# Fitting an antibody to a TnsA endonuclease domain

The surface this antibody covers combines strands and helices, with hydrophobic patches lying beside long, charged side chains. It belongs to a TnsA endonuclease N-terminal domain-containing protein from unclassified Candidatus Rokubacteria.

Target sequence, possibly a single domain: MPKKRPGQQGVEAIQFAHGTESEFARLLTFYGVPWQYEPTTFPLDWDDQGRVIEAFTPDFYLPDQDLYIELTTKEQRLITAKHRKIRKAQALHPDLKIRLLSRKDCLALARKFGWRKGTTDNPRE

Starting antibody Fv: VH: EVQLVQSGAEVKKPGSSVKVSCKASGYTFTGNAIHWVRQAPGQGLEWIGYIRPDSGNTKYAQKFQGRVTLTSDKSTSTAYMELSSLRSEDTAVYYCARGDFISEALDVWGQGTTVTVSS VL: DIQMTQSPSSLSASVGDRVTITCRASEHILFLLSWYQQKPGKVPKLLIYNAILLHEGVPSRFSGSGSGTDFTLTISSLQPEDVATYYCQHNLPTPFTFGQGTRLEIK

Folding the sequences together gives this model.
């Protein structure tokens, strides 16, 4: 049984690991896209005793698209490590649909779409 | 400089197969998907499929399922597209293109390979 | 497969005009959409990714908008070198289909 869908409770009820995740969640909510924050951890590797020694938890799952979203930086070393984890996950789960989104691009999307539709609470001007 | 260089033009008979190569240079070949796209004379772009060279995973457009095979050779940084049971309607320019790792937008294109199917 | 439908199929405009080309997806694709330009006799070239973000080196007169199912490419002031066919493509990880193209000509 998956845990309760966080997008239905509102963005403020979630402890996000990074600030851009909360902005992405606000964008999805504004456009009416159902989302779950970190609902699934994929084990990737095990030791001799069967203990999980590597796992991958994508930032978001979008059930209507059957799609996982992972926010990442554009720094090459971190992108390369993320590639390896995603490829391991896809090898173990061939139907896994996942897309990366850089944190910089996520913020640019949030500003353009959020500004056009009225950003959070705002403003009086 | 990131490049995709494709094999030369081909003239084929109906019912035969064609194999087009796409050699990558200037980046880590296994880091990106290679997509294949065709364009018949005077027509638009048509997506055929992709291969991820690190895993060998492929996806194909429904129209090409069963007739197309995408492969790659990591040791030569080369992707291949083989299309079987050729018909005159398969006459087109065939492109390979690199999918950006983050957006999957096709950010680098090969120069195209003309395949002509005629008796 | 997700179908991408572009409108119009072709258009003519004058240098300096604002040009708008639309693309509609048969399913909700978020912002996962790219725009390409193909000048006569040339290979396609990426203009816009993630619906609204300019690829490096693309002139600022090009812009993208929309999300979900309806998307727009705008050229704010048409230049002679913008004669081309423009294609949209979705980037949801399923077959990455293209729109049928929009041919743009100068009057």
């Amino acid at each position: 049984m998956p845990k309760k869908r966080p997008g239905q409770q509102g963005v403020e009820a979630i402890q996000f690991a990074h600030g851009t995740e909360s902005e992405f969640a606000r964008l999805l909510t504004f456009y009416g896209v159902p989302w779950q924050y970190e609902p699934t951890t994929f084990p990737l590797d095990w030791d001799d005793q069967g203990r999980v020694i590597e796992a991958f938890t994508p930032d978001f799952y979008l059930p209507d698209q059957d799609l996982y979203i992972e926010l990442t930086t554009k720094e090459q070393r971190l992108i390369t490590a993320k590639h390896r984890k995603i490829r391991k996950a896809q090898a173990l789960h061939p139907d896994l649909k996942i897309r990366l989104l850089s944190r910089k691009d996520c913020l640019a999307l949030a500003r353009k779409f959020g500004w056009r539709k009225g950003t959070t609470d705002n403003p009086r001007e | 400089e990131v490049q995709l260089v494709q094999s030369g033009a081909e003239v084929k008979k109906p019912g035969s197969s064609v194999k087009v190569s796409c050699k990558a240079s200037g980046y880590t070949f296994t880091g990106n998907a290679i997509h294949w796209v065709r364009q018949a004379p005077g027509q638009g772009l048509e997506w055929i499929g992709y291969i991820r060279p690190d895993s060998g995973n492929t996806k194909y457009a429904q129209k090409f399922q069963g007739r197309v095979t995408l492969t790659s050779d990591k040791s030569t940084s080369t992707a291949y597209m083989e299309l079987s049971s050729l018909r005159s309607e398969d006459t087109a320019v065939y492109y390979c293109a690199r999918g950006d790792f983050i957006s999957e937008a096709l950010d680098v294109w090969g120069q195209g390979t003309t395949v002509t199917v005629s008796s | 497969d997700i179908q991408m439908t572009q409108s119009p199929s072709s258009l003519s405009a004058s240098v300096g005009d604002r040009v708008t080309i639309t693309c509609r997806a048969s399913e909700h694709i978020l912002f996962l959409l790219s725009w390409y330009q193909q000048k006569p006799g040339k290979v396609p070239k990426l203009l816009i990714y993630n619906a609204i973000l300019l690829h490096e080196g693309v002139p600022s007169r090009f812009s993208g908008s929309g999300s979900g199912t309806d998307f727009t490419l705008t050229i704010s002031s048409l230049q002679p070198e913008d004669v081309a066919t423009y294609y949209c493509q979705h980037n949801l990880p399923t077959p990455f289909t293209f729109g049928q193209g929009t041919r743009l000509e100068i009057k």

All structures and effects on binding are computed, so treat them as plausible guesses and not as measurements. Antibody residues carry H: (heavy) or L: (light) and are numbered sequentially along each chain; target residues have no prefix. Each variant is made from and compared with the incumbent, the best design so far.

## The light-chain loops and the strands

What does L:Leu30Val + L:Leu32Arg do?

Result: Predicted binding is far weaker. In the incumbent, L:Leu30 rests against Val33 and Leu62, while L:Leu32 grazes Leu67 and Arg99. The variant cannot be placed reliably, and neither swap can be blamed alone.

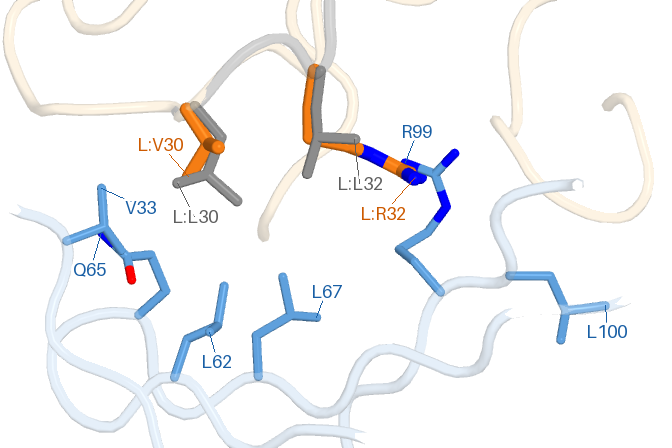
L:Leu30Val + L:Leu32Arg laid onto the incumbent's pose near Val33, Leu62, Leu67 and Arg99, with old side chains gray, new ones orange and target residues blue. Throughout, dashed lines are the polar contacts of just the one model drawn; the text follows the consensus of the predictions, so the two can differ.

How does H:Glu104Pro + L:Asn91Tyr fare?

Result: It comes out behind in the prediction. H:104 still skims Arg99, and the L:91 backbone still hydrogen-bonds to it. Nearby, however, H:Ser103 loses its backbone bond to Arg99, and L:Pro93 leaves Leu67 and Lys97. These losses may outweigh L:Leu53's new contacts with Ala108 and Leu109.

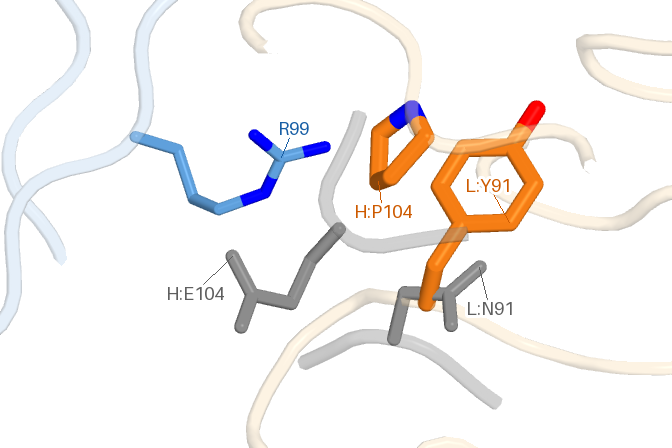
H:Glu104Pro + L:Asn91Tyr beside Arg99.

What happens with L:Leu30Phe?

Result: Predicted affinity decreases. The ring keeps Val33 but loses Leu62. Elsewhere, H:Ser103 loses its bond to Arg99, and H:Arg52 approaches that arginine, where the like charges may repel.

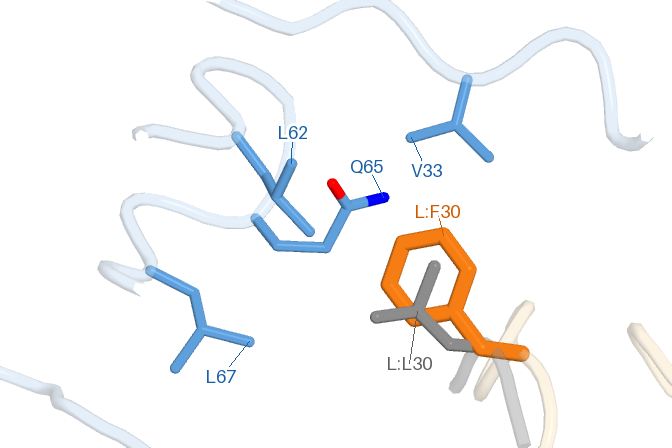
L:Leu30Phe with Val33, Leu62, Gln65 and Leu67.

## The helix around Arg87

What is the effect of H:Asp54Asn?

Result: The swap is predicted to be deleterious. Aspartate lies against Arg87 and forms a salt bridge, whereas neutral asparagine hardly reaches it. A side chain this short probably needs its charge to hold the arginine.

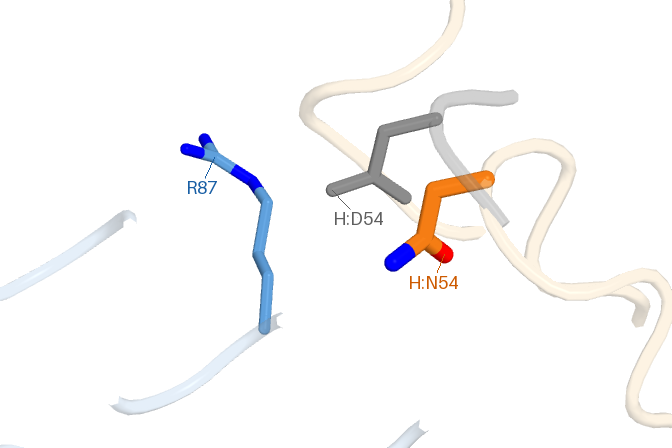
H:Asp54Asn beside Arg87.

And H:Asp54Asn + H:Phe101Tyr together?

Result: Predicted binding is greatly reduced. The salt bridge disappears again. H:101 leaves Ile79 and Leu100 to lie along His83, Ile86, Arg87 and Gln90, hydrogen-bonding to the helix backbone. Those bonds apparently fail to cover the losses, which include H:Ser103's bond to Arg99 and L:Pro93's contact with Leu67.

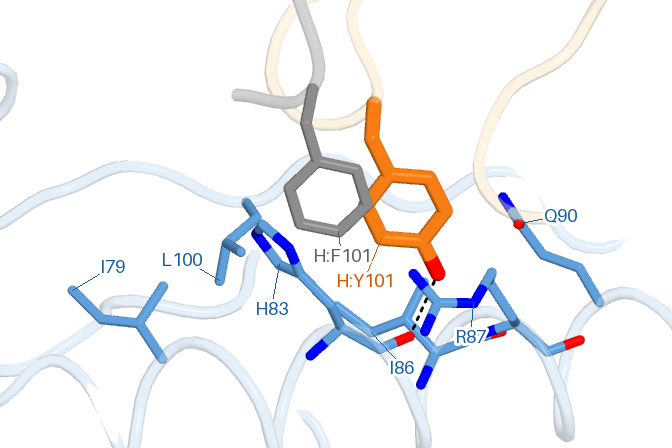
H:Phe101Tyr among Ile79, His83, Ile86, Arg87, Gln90 and Leu100.

## The patch around Val33 and Phe24

What does L:His28Gln change?

Result: Predicted binding is essentially unchanged, and the incumbent stays. Both side chains only brush Val33 and Gln65, with glutamine also grazing the target's Tyr31, which suggests a peripheral position.

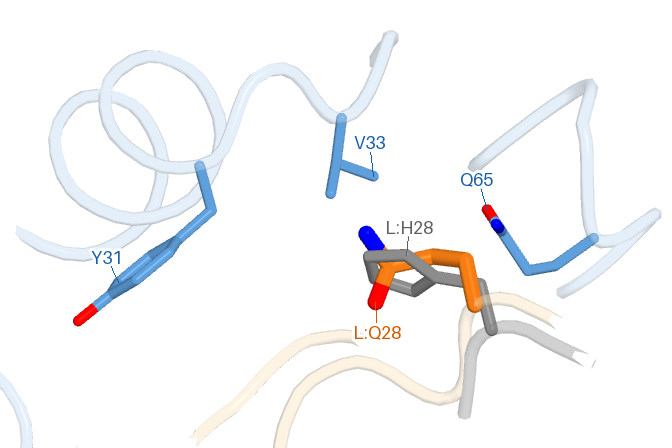
L:His28Gln near the target's Tyr31, Val33 and Gln65.

How about L:Phe31Tyr?

Result: The variant falls far behind in the prediction. Phenylalanine nestles among Phe24, Leu101 and Leu109. Burying a hydroxyl in that hydrophobic cluster could be costly, though there is no trustworthy pose to confirm this.

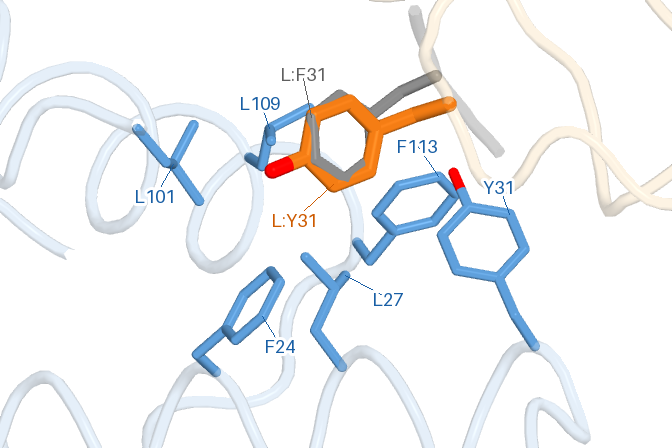
L:Phe31Tyr with Phe24, Leu101, Leu109 and their neighbors.

## The heavy-chain loops near Leu100

What follows from H:Ile102Ser?

Result: Predicted binding is stronger, and this variant becomes the incumbent. Isoleucine touches Leu100 and Leu101; serine keeps only Leu100, and H:Ser103 loses its backbone bond to Arg99. These contacts do not explain the gain, although a smaller residue might let the loop settle differently.

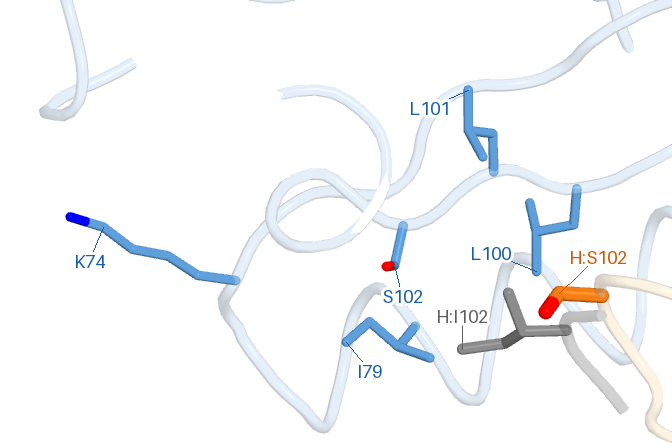
H:Ile102Ser near the target's Ile79, Leu100, Leu101 and Ser102.

Where does H:Arg52Asn + H:Phe101Tyr land?

Result: It lands behind in the prediction. In the new incumbent, H:Arg52 leans on Gln90, and H:Phe101 spans His83, Ile86, Arg87 and Leu100. Asparagine finds no lasting contact, and tyrosine sits against Ile79 and His83. Despite a new backbone bond from H:Gly31 to His83, the hold on the helix seems looser.

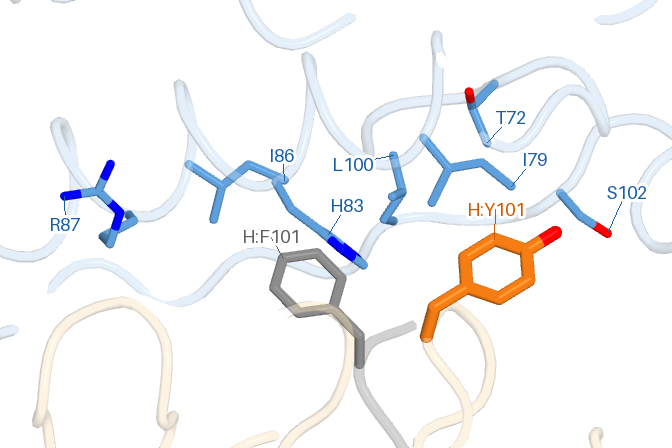
H:Phe101Tyr with Ile79, His83, Ile86, Arg87 and Leu100.

## The helices bearing Leu109 and Ala91

What does L:Phe31Leu + L:Ile52Arg do?

Result: Predicted affinity decreases sharply. The original residues together cover Phe24, Leu101, Leu109, Lys112 and Phe113. Shrinking one and charging the other plausibly disrupts this mostly hydrophobic fit, but no dependable pose emerges.

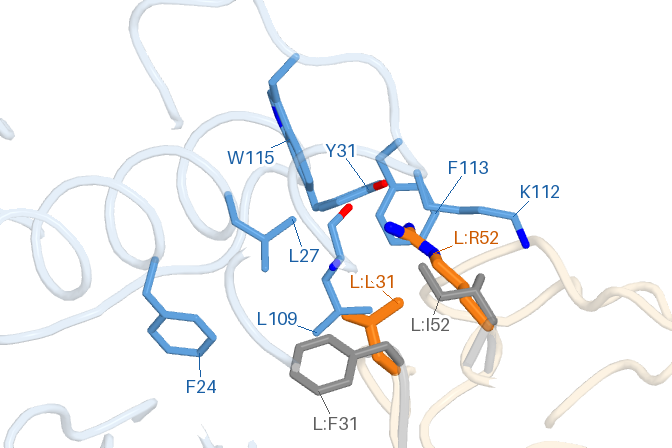
L:Phe31Leu + L:Ile52Arg laid onto the incumbent's pose near Phe24, Leu109, Lys112 and Phe113.

How does H:Ser55Asn fare?

Result: Predicted binding is weaker. Both residues sit against Ala91, so the contacts offer no explanation.

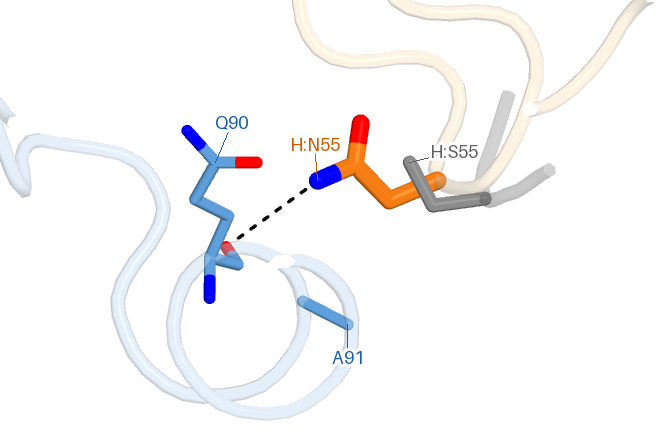
H:Ser55Asn beside Gln90 and Ala91.

What about H:Arg52His + H:Phe101Asp?

Result: The pair is predicted to be strongly deleterious. H:52 trades Gln90 for a hydrogen bond to Arg87. Aspartate touches Ile79 and bonds through its backbone to His83, but gives up Ile86, Arg87 and Leu100. Its loop neighbors gain hydrogen bonds, yet H:Ser55 leaves Ala91, H:Asn57 loses its bond to Gln90, and the salt bridge between H:Lys59 and Asp95 breaks. The new bonds appear to be poor compensation.

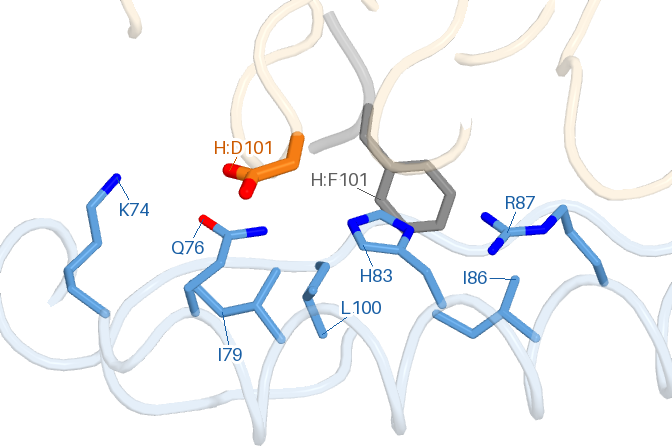
H:Phe101Asp among Ile79, His83, Ile86, Arg87 and Leu100.

## Under the first light-chain loop

How does L:Leu30Phe behave with H:Ser102 in place?

Result: Predicted binding is again reduced. This time the ring keeps Val33 and Leu62 and exchanges Gln65 for Leu28. Losing Leu62 therefore cannot explain both outcomes; leucine's shape may simply fit better.

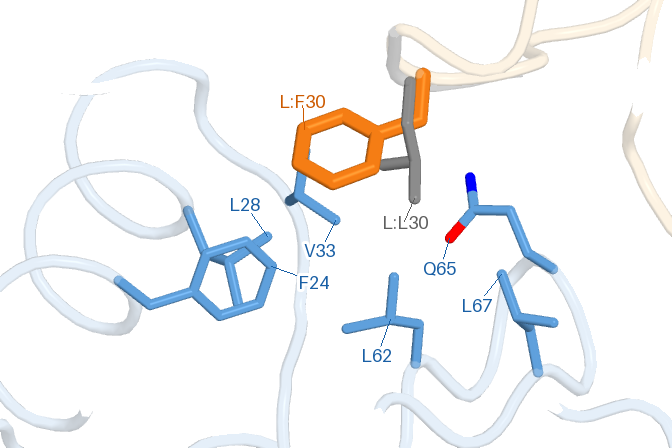
L:Leu30Phe with Leu28, Val33, Leu62 and Gln65.

What does L:Phe31Leu do alone?

Result: Predicted binding is much weaker. Leucine loses Phe24 and Leu101 and scarcely reaches Leu109, which also slips away from L:Ile52. Taken with the tyrosine variant, this suggests a site suited to a large, wholly nonpolar ring.

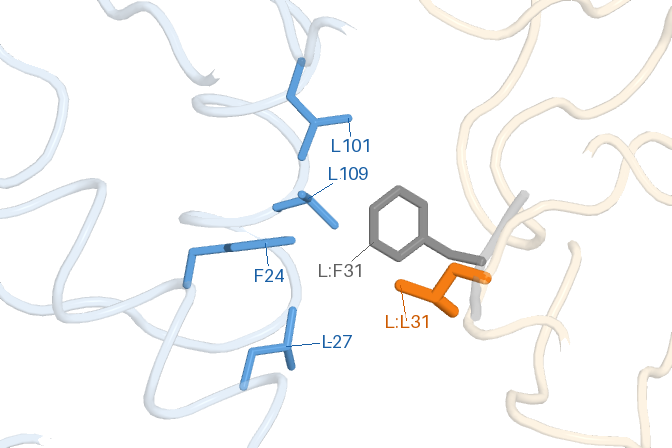
L:Phe31Leu with Phe24, Leu27, Leu101 and Leu109.

## Across the helix and strands

What does H:Phe101Tyr do alone?

Result: Predicted affinity decreases. The ring leaves His83, Ile86, Arg87 and Leu100 for Thr72, Lys74, Ile79 and the target's Ser102, to which it hydrogen-bonds. Other contacts form, but H:Ser55, H:Asn57 and H:Lys59 lose their partners. Tyrosine settles differently in each variant containing it, perhaps because its hydroxyl needs a polar partner.

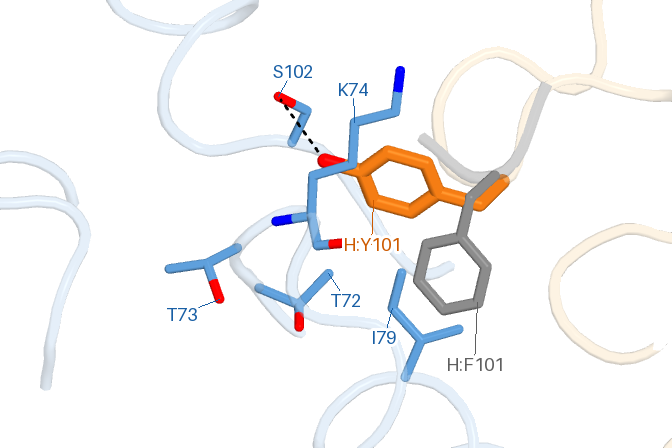
H:Phe101Tyr near the target's Thr72, Lys74, Ile79 and Ser102, with the old binder laid onto the new pose.

What comes of H:Asp54Tyr + L:Phe96Tyr?

Result: Predicted binding is improved, making this the incumbent. By now H:Asp54 touches Arg87 without a salt bridge; tyrosine keeps that contact and extends across Lys88 and Ala91. L:Phe96 only grazes Arg99, whereas tyrosine hydrogen-bonds to it. Either swap or both could supply the gain, which comes despite L:Leu30 losing Leu62 and L:Pro93 losing Lys97 and Arg99.

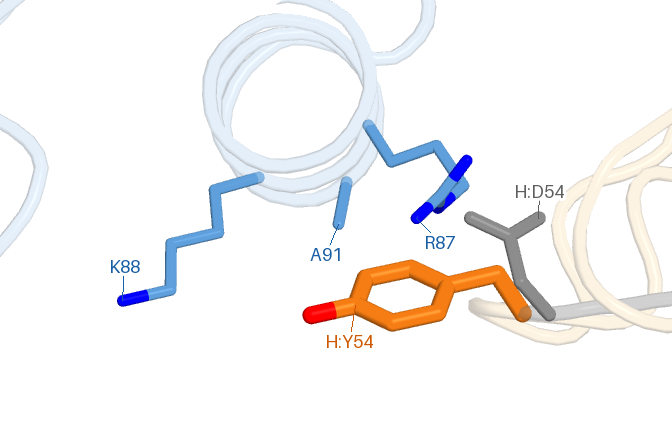
H:Asp54Tyr with Arg87, Lys88 and Ala91.

What happens with L:Leu30Gly?

Result: It comes out behind in the prediction. Without a side chain, the position loses Val33 and merely skims Gln65. L:Phe31 also loses Leu109, and H:Arg52 loses Gln90. New hydrogen bonds to Gln65 and Asp105 apparently cannot replace that packing.

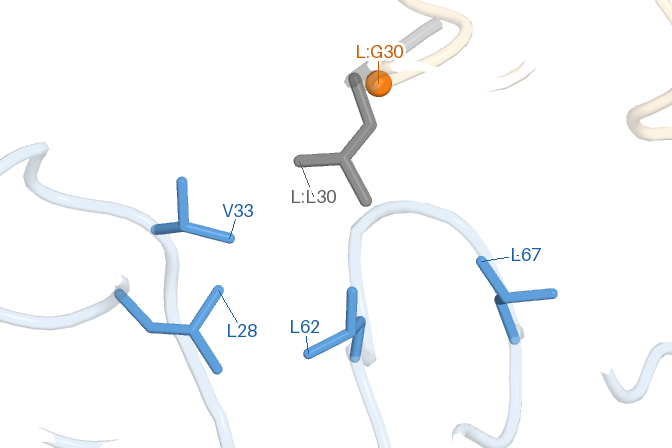
L:Leu30Gly with Leu28, Val33, Leu62 and Leu67.

## What this target wants

The best design carries H:Asp54Tyr + H:Ile102Ser + L:Phe96Tyr. Its predicted binding is far stronger than the starting antibody's, and its interface is modelled with confidence.

Final sequence: VH: EVQLVQSGAEVKKPGSSVKVSCKASGYTFTGNAIHWVRQAPGQGLEWIGYIRPYSGNTKYAQKFQGRVTLTSDKSTSTAYMELSSLRSEDTAVYYCARGDFSSEALDVWGQGTTVTVSS VL: DIQMTQSPSSLSASVGDRVTITCRASEHILFLLSWYQQKPGKVPKLLIYNAILLHEGVPSRFSGSGSGTDFTLTISSLQPEDVATYYCQHNLPTPYTFGQGTRLEIK

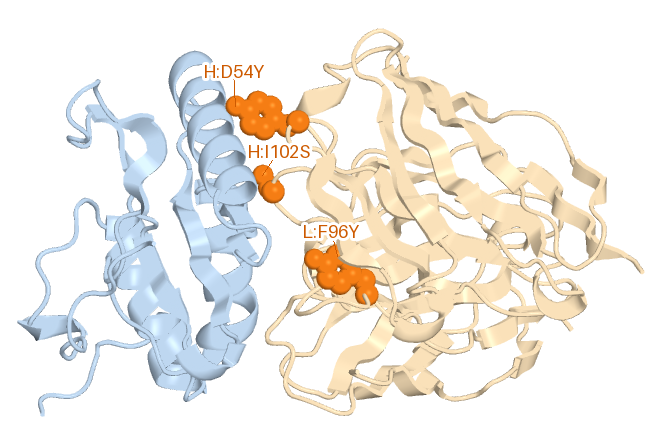
The final complex, with the target pale blue, the binder pale orange and side chains that differ from the start as orange spheres.

The predictions favor phenylalanine anchors at L:31, against Phe24, Leu101 and Leu109, and at H:101, between the Arg87 helix and Leu100. They prefer leucine at L:30 beside Val33, and small serines at H:55 and H:102, the latter making a backbone-to-backbone hydrogen bond with Leu100 in the final model.

H:54 seems to need firm contact with Arg87. Tyrosine there is favored together with a tyrosine at L:96 that bonds to Arg99. The contacts of H:Arg52 and H:Asn57 with Gln90, H:Lys59 with Asp95, and L:Ile52 with the Leu109 helix look worth keeping, though none is tested alone.

The predictions argue against shrinking the anchors or making them polar, putting a ring or glycine at L:30, or placing asparagine at H:54 or H:55. On this surface, they tend to favor keeping well-seated hydrophobic side chains over trading them for extra hydrogen bonds.